# Mutating a minibinder against a Pseudonocardiaceae DUF3291 protein

The starting design was a 74-residue minibinder that rested its second and third helices, and the loop between them, on a DUF3291 domain-containing protein from Pseudonocardiaceae.

Target: MHTNPARAAASLSSRVWFPWQPGPEAATDGAVVVSLTDFTMHSLRSLPGIARTGWRLGLGWYAVPGAVGVHLWTDPLRRKVGSLSVWTDVRAMRRWVGLPLHVATMRRYRTSGSVRSTTWQAERFDQEAALAEATRILDGGQRGR

Starting binder: MDLDELLKLAELLAKNGDPDVVADFVEFFLEMYEYSKNPSSPPDPGSNFSPFTEDEFFKIFEKFLIAFAAEAKR

The predicted pose of the binder on its target:
């Protein structure tokens, strides 16, 4: 009879999370760097292309040096797409951001919207804790912070 | 829901919206769907990518449909 209202409320969100895509460091038990990206599109017409590009990049995640894994996500009603990526260290994350394929993707969609990024550290990889913190940040930022 | 019903819904949405955007959406969804049925089709060494379930694909598809329908109703 009594369901978990916090989980039920999160499930009613317009945001949907893609399944976790593990990287080479998926078995890590140490400290991690977590990166949350939030791209707000000017128009939904950009959504299929951006989402497809992100999904295709995710198919190669198993080979990204230093990557623990990634959740892609989208919120079509709010015209948002993004990722929650987890890394063994900040240098691995910055190396990924600077790869030609990723830079080319950012240039392709530069005029299609705006990006907001948040990065934090955790002493231990905990996927559910990372998702909860990401959700808190995304919910708190809906007013254009 | 099955693939044939999904394609029929996409055709209806194309008639009432932007057909180029809907075609892009259908292409993306079909690519994900085919990958989920055959996750070893790209025989990448060391690949351990877990496939989407049908429920996960249809949840994603539903969210896209709701958003495109809301925009067309504008």
């Amino acid at each position: 009879m009594h369901t978990n209202p916090a989980r039920a409320a999160a499930s009613l969100s317009s945001r949907v999370w893609f399944p976790w895509q593990p990287g080479p460091e998926a078995a890590t038990d140490g400290a991690v760097v977590v990166s949350l990206t939030d791209f707000t599109m000017h128009s939904l017409r950009s959504l299929p292309g951006i989402a497809r590009t992100g999904w295709r990049l995710g198919l190669g995640w198993y080979a990204v040096p230093g990557a623990v894994g990634v959740h892609l996500w989208t919120d079509p009603l709010r015209r948002k797409v993004g990722s929650l990526s987890v890394w063994t260290d900040v240098r691995a994350m910055r190396r990924w951001v600077g790869l030609p394929l990723h830079v080319a993707t950012m240039r392709r969609y530069r005029t299609s919207g705006s990006v907001r990024s948040t990065t934090w550290q955790a002493e231990r990889f905990d996927q559910e804790a990372a998702l909860a913190e990401a959700t808190r940040i995304l919910d708190g930022g809906q007013r254009g912070r | 829901m099955d693939l044939d019903e999904l394609l029929k819904l996409a055709e209806l949405l194309a008639k009432n919206g932007d057909p180029d955007v809907v075609a892009d959406f259908v292409e993306f969804f079909l690519e994900m769907y085919e990958y989920s049925k055959n996750p070893s089709s790209p025989p990448d060494p060391g690949s351990n990518f877990s496939p989407f379930t049908e429920d996960e694909f249809f949840k994603i598809f539903e969210k896209f449909l709701i958003a495109f329908a809301a925009e067309a109703k504008r």

Binder helix 2 lay along the target's Pro48, Ala51 and Trp55, with salt bridges to Arg45, Arg52 and Arg56 around them. The loop reached target Pro19, Leu59 and Tyr62, while helix 3 covered Val16, Leu44, Leu47, Pro76 and Leu77.

All structures and outcomes were computed, not measured. Each variant was built on, and compared with, the best design so far, called the incumbent.

## p.Phe28Asp, p.Phe64Met and p.Glu71Trp

With these mutations, the binder was predicted to bind less tightly. No reliable pose emerged, so the new contacts were unknown. Binder Phe28 had rested on target Ala51, Arg52 and Trp55, Phe64 on Leu47, Thr74 and Pro76, and Glu71 on Leu44. Burying aspartate in place of a ring was plausibly costly, though any of the mutations could have contributed.

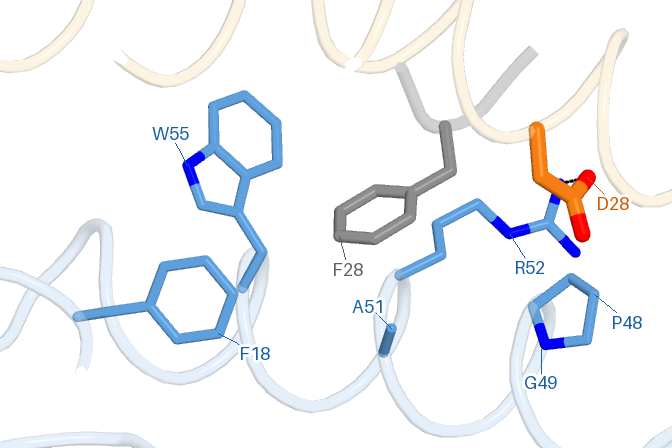
The p.Phe28Asp site near target Ala51, Arg52 and Trp55, with the old side chain gray, the new one orange and target residues blue. The close-ups each come from a single predicted structure, whose polar contacts are dashed; the text follows the consensus of the predictions, so the two can differ.

## p.Phe25Val, p.Met32Ile and p.Phe64Ile

The predicted effect on binding was roughly neutral, and the incumbent stayed. Binder Val25 kept the contact with target Pro48, although Val21 lost it. Ile32 added target Phe18 to the existing Trp55 contact, while Ile64 only grazed the ring's former partners. Gains and losses may have cancelled.

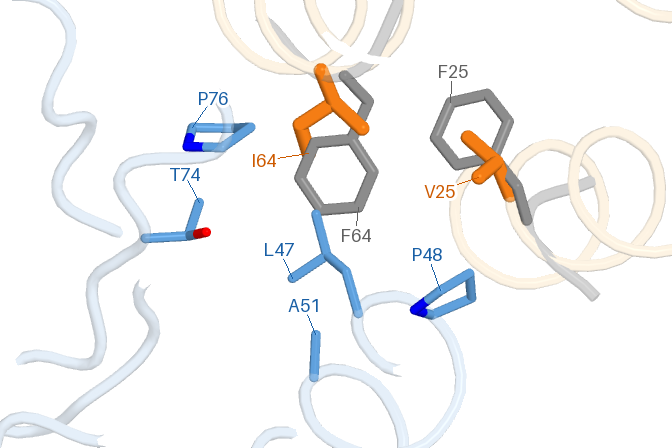
p.Phe64Ile and p.Phe25Val with target Leu47, Pro48, Thr74 and Pro76.

## p.Phe25Val and p.Ala70Asp

Predicted binding was stronger than the incumbent's, and both mutations were kept. Valine again sufficed to cover target Pro48. On helix 3, Asp70 reached target Leu77, which alanine had not steadily touched. In the binder loop, Asp44 gained a hydrogen bond to target Tyr62 and Ser47 settled against it, so the benefit may have been partly indirect.

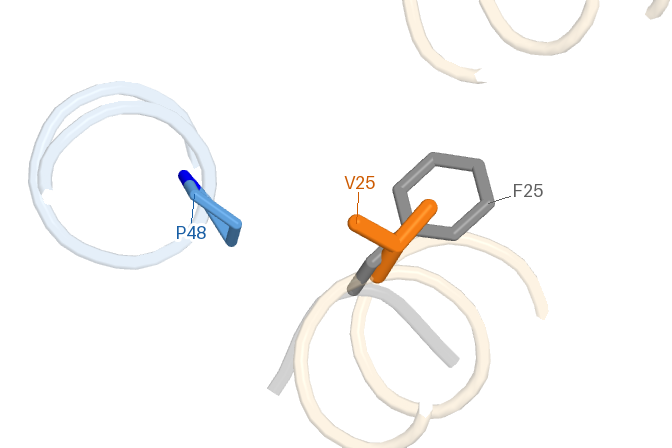
p.Phe25Val beside target Pro48.

## p.Asp18Gly, p.Asn48Leu and p.Ile66Ala

This variant underperformed the incumbent in predicted binding. Glycine at binder position 18 removed the salt bridge to target Arg45, a likely cost. Leu48 lost asparagine's faint touch on target Pro22 and Tyr62, and Ala66 skimmed Leu77 as isoleucine had. The loop's recently gained Tyr62 contacts also disappeared.

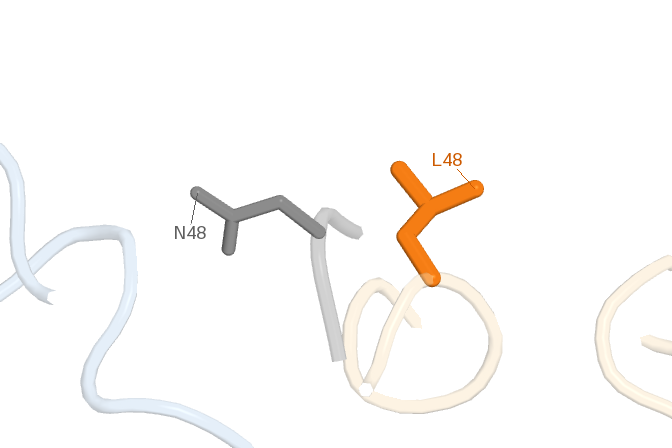
p.Asn48Leu, with the old binder laid onto the new pose and no target residue close enough to draw.

## p.Asp20Glu, p.Ser47Gly and p.Asn48Gly

With these mutations, the binder was expected to bind more tightly, and it became the incumbent. The contacts did not explain why. None of the new residues steadily touched the target, and the binder lost both Ser47's packing and Asp44's hydrogen bond with target Tyr62. Glycines might have let the loop adopt a less strained shape.

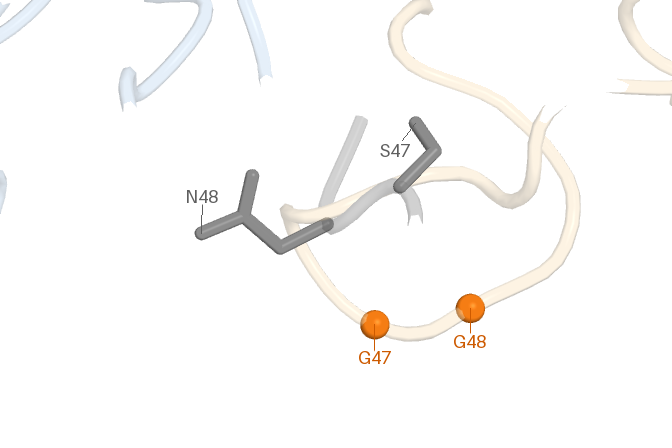
p.Asn48Gly and p.Ser47Gly, with the old binder laid onto the new pose and no target residue within drawing range.

## p.Asp18Gln, p.Pro45Tyr and p.Ala67Leu

The computed effect was strongly unfavorable. Binder Gln18 replaced the salt bridge to target Arg45 with a hydrogen bond, and Tyr45 met target Leu59 where proline had brushed Tyr62. Ala67 had fitted against target Pro76 and Leu77, but leucine kept only Pro76. Binder positions 60, 64 and 70 also lost contacts, suggesting that the extra bulk displaced helix 3.

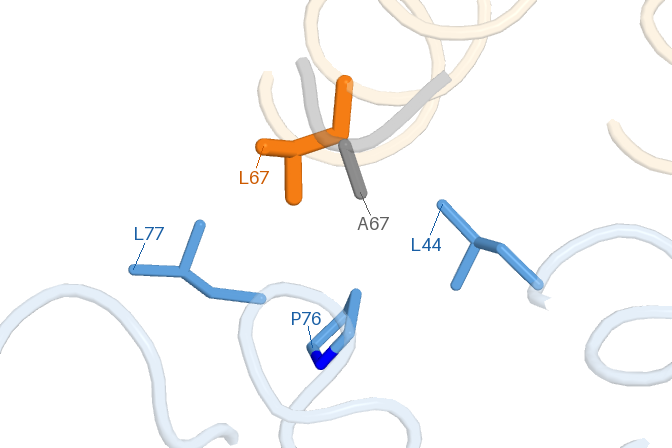
p.Ala67Leu among target Leu44, Pro76 and Leu77.

## p.Asp18Ala and p.Lys63Val

Modelled binding was weaker than the incumbent's. Binder Ala18 could not pair with target Arg45. Val63 kept the target Val16 contact and added Pro76, but lacked lysine's hydrogen bond to the Ser13 backbone. Every variant that removed binder Asp18 had fared worse, which hinted that its charge mattered, though it was never changed alone.

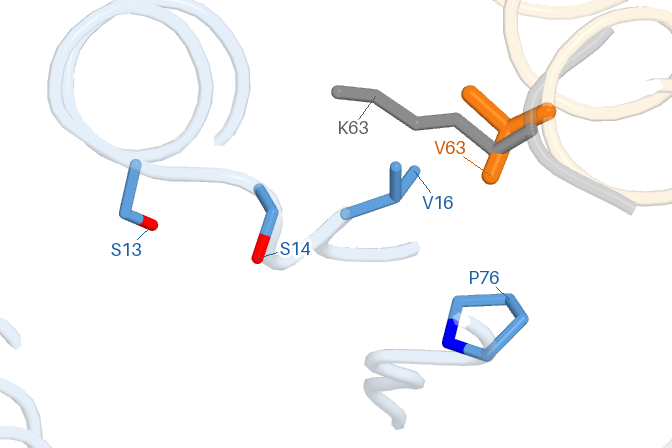
p.Lys63Val with target Ser13, Val16 and Pro76.

## p.Lys63Val and p.Phe64Met

This pair fell far short of the incumbent in predicted binding. Binder Val63 again traded the backbone hydrogen bond for target Pro76. Phe64 had spanned target Leu47, Ala51, Thr74 and Pro76, whereas the narrower methionine reached only Leu47. Weakening neighboring helix 3 positions together may have been too much.

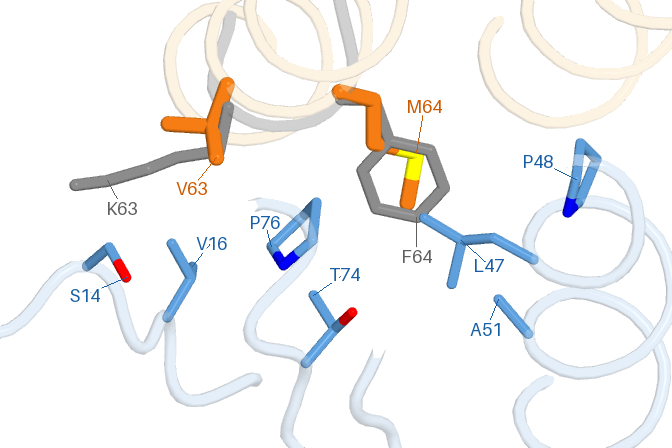
p.Phe64Met and p.Lys63Val near target Val16, Leu47, Ala51, Thr74 and Pro76.

## p.Phe49Tyr and p.Ser50Lys

With this pair, the binder was predicted to hold the target more tightly, and both mutations were carried forward. Neither loop position had a steady contact in the incumbent. Tyr49 now lay against target Gln21 and Leu59 and hydrogen-bonded to Trp55, while the Lys50 backbone bonded to Gln21. Binder Glu56 also picked up target Pro19. Tyrosine probably suited this spot by offering both a ring and a polar tip.

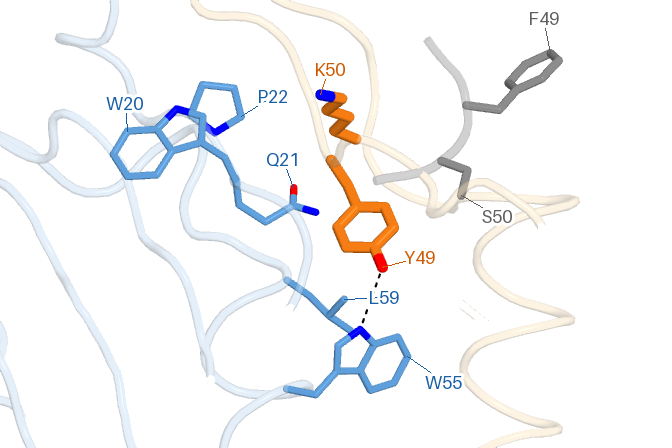
p.Phe49Tyr and p.Ser50Lys near target Gln21, Trp55 and Leu59, with the old binder laid onto the new pose.

## p.Met32Phe, p.Pro42Glu and p.Phe68Val

The predicted effect was severely unfavorable, and the pose was too uncertain to read. Binder Met32 had leaned on target Trp55, Pro42 had grazed Tyr62, and Phe68 had covered Leu44 and Pro48. Crowding at 32, a looser loop or a gap at 68 were all possible causes.

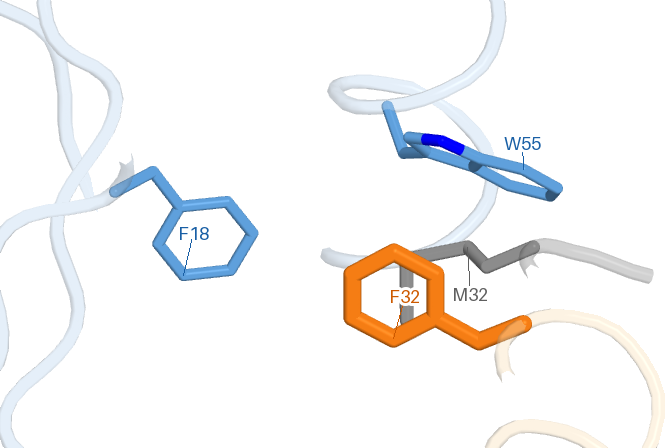
p.Met32Phe beside target Phe18 and Trp55.

## p.Phe52Tyr, p.Phe68Arg and p.Asp70Asn

Predicted binding was far below the incumbent's, again without a dependable pose. Binder Phe52 had sat on target Phe18 and Pro19, and Asp70 on Leu77. Arginine at 68 would have brought positive charge to a nonpolar patch beside target Arg45. Both variants replacing Phe68 fared badly, though neither isolated it.

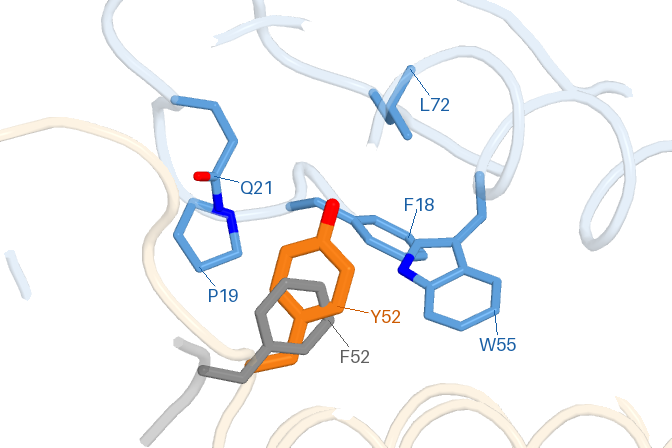
p.Phe52Tyr near target Phe18, Pro19 and Trp55.

## p.Glu56Asp, p.Lys63Ala and p.Phe64Trp

This variant about matched the incumbent in computed binding and was not adopted. Binder Asp56 retained target Pro19, while Ala63 largely let go of Val16. Trp64 kept target Leu47, Ala51 and Thr74, added Pro48 and Pro76, and hydrogen-bonded to Thr74. The site accommodated a larger ring, whose gains may have offset the loss at 63.

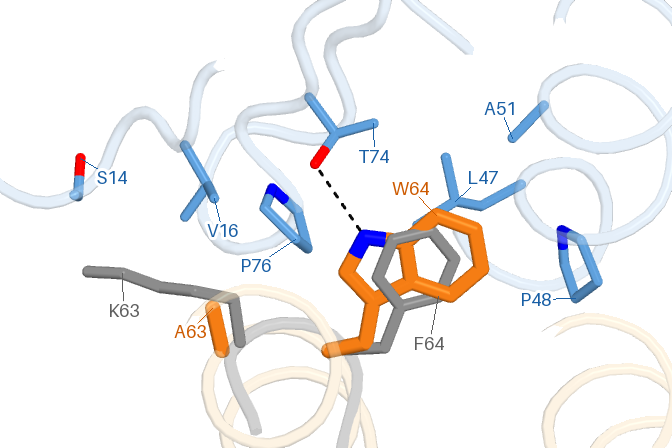
p.Phe64Trp and p.Lys63Ala with target Val16, Leu47, Pro48, Thr74 and Pro76.

## p.Lys59Arg, p.Ile60Leu and p.Arg74Gln

With these mutations, the binder was expected to bind more tightly, so they were retained. On helix 3, Leu60 covered target Val16 and Phe18, where the incumbent's isoleucine reached only Phe18. Binder Arg59 lost lysine's slight touch on Val16, and position 74 stayed uninvolved. Leucine's shape may have fitted this nonpolar patch better, although contacts with target Pro19 and Thr74 lapsed elsewhere.

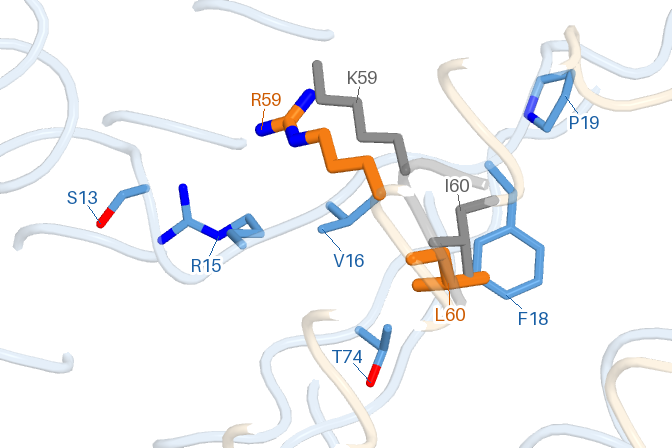
p.Ile60Leu and p.Lys59Arg near target Val16 and Phe18.

## p.Lys8Glu, p.Asn16Val and p.Asp24Gln

The computed effect was favorable, making this the new incumbent. Binder positions 8 and 16, on helix 1, had no steady target contact before or after, and Gln24 rested on target Pro48 as aspartate had. The contacts left the gain unexplained, though a neutral side chain might sit more comfortably against proline.

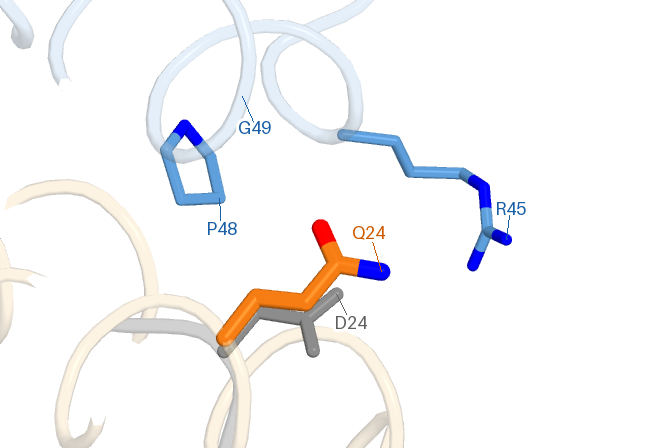
p.Asp24Gln with target Arg45, Pro48 and Gly49.

## p.Gly46Phe and p.Phe64Met

Modelled binding was much weaker than the incumbent's. Binder Phe46 reached target Pro24, where glycine had made no steady contact, while Met64 kept target Leu47 but lost Ala51 and Pro76. Replacing a loop glycine may have added strain to that thinner packing.

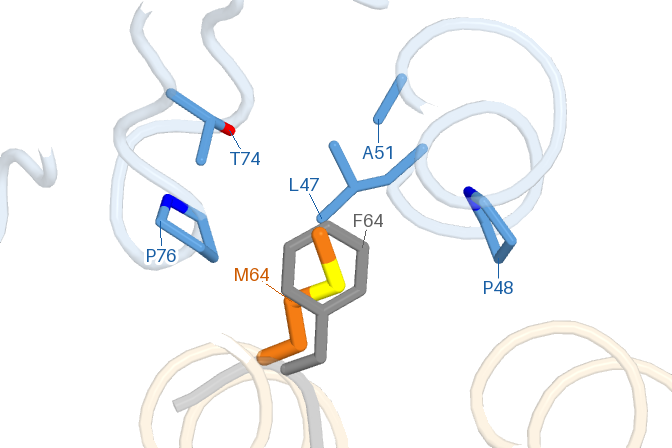
p.Phe64Met near target Leu47, Ala51 and Pro76.

## p.Ala10Gly and p.Phe64Met

This variant roughly equalled the incumbent in predicted binding and was not kept. Binder position 10 remained off the interface, and Met64 again held only target Leu47. This time binder Lys63 gained target Pro76, Ala67 gained Leu44 and Phe68 gained Arg45, perhaps compensating, although Tyr49 lost its packing on Trp55. Methionine was therefore tolerable in some settings and could not take sole blame for the earlier drops.

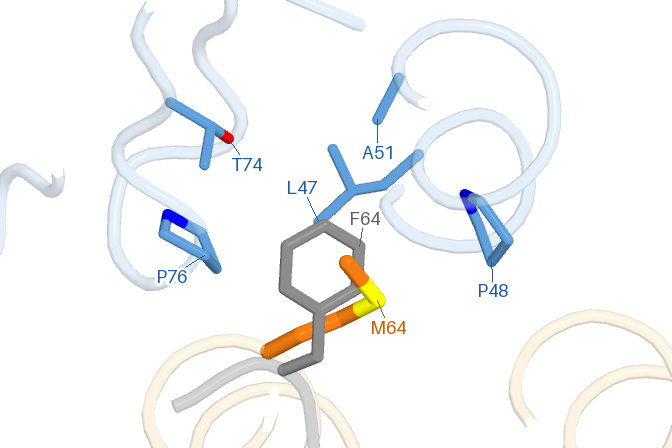
p.Phe64Met with target Leu47, Ala51, Thr74 and Pro76.

## The resulting design

The overall best was the incumbent established by p.Lys8Glu, p.Asn16Val and p.Asp24Gln, which also carried every mutation retained earlier. It had a confidently modelled interface and was predicted to bind far better than the start.

Final binder: MDLDELLELAELLAKVGDPEVVAQVVEFFLEMYEYSKNPSSPPDPGGGYKPFTEDEFFRLFEKFLIAFADEAKQ

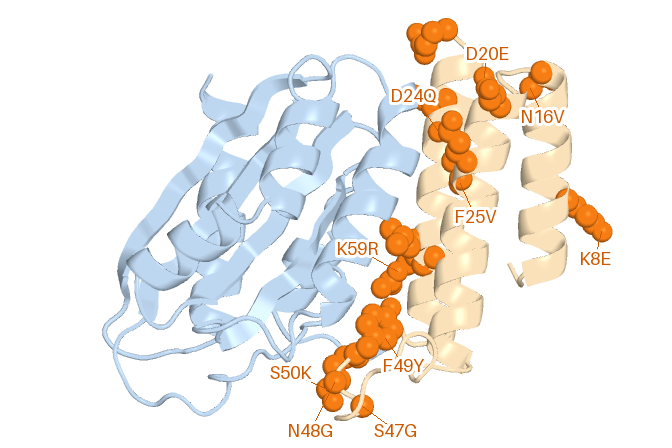
The final complex, with the target pale blue, the binder pale orange and side chains that differ from the start as orange spheres.

## What this target wants from a binder

The predictions favored a nonpolar center with acidic edges, though grouped mutations left individual contributions uncertain. Binder Phe28 covered target Ala51, Arg52 and Trp55, and Phe68 covered Leu44 and Pro48. Position 64 needed a hydrophobic side chain near target Leu47, with aromatic rings reaching furthest and isoleucine or methionine sometimes tolerated. Valine sufficed at 25, leucine suited 60, and small alanine fitted at 67.

Around that center, the favored design paired binder Asp18 with target Arg45, and Glu27 and Glu31 with the Arg52 and Arg56 patch. Its loop held glycines at 46 to 48, with Tyr49 and the Lys50 backbone hydrogen-bonding to target Trp55 and Gln21, and Phe52 resting on Phe18 and Pro19.

The predictions argued against charge at binder positions 28 or 68, shrinking 68, bulk at 46 or 67, removing the acid at 18, and pairing valine at 63 with methionine at 64.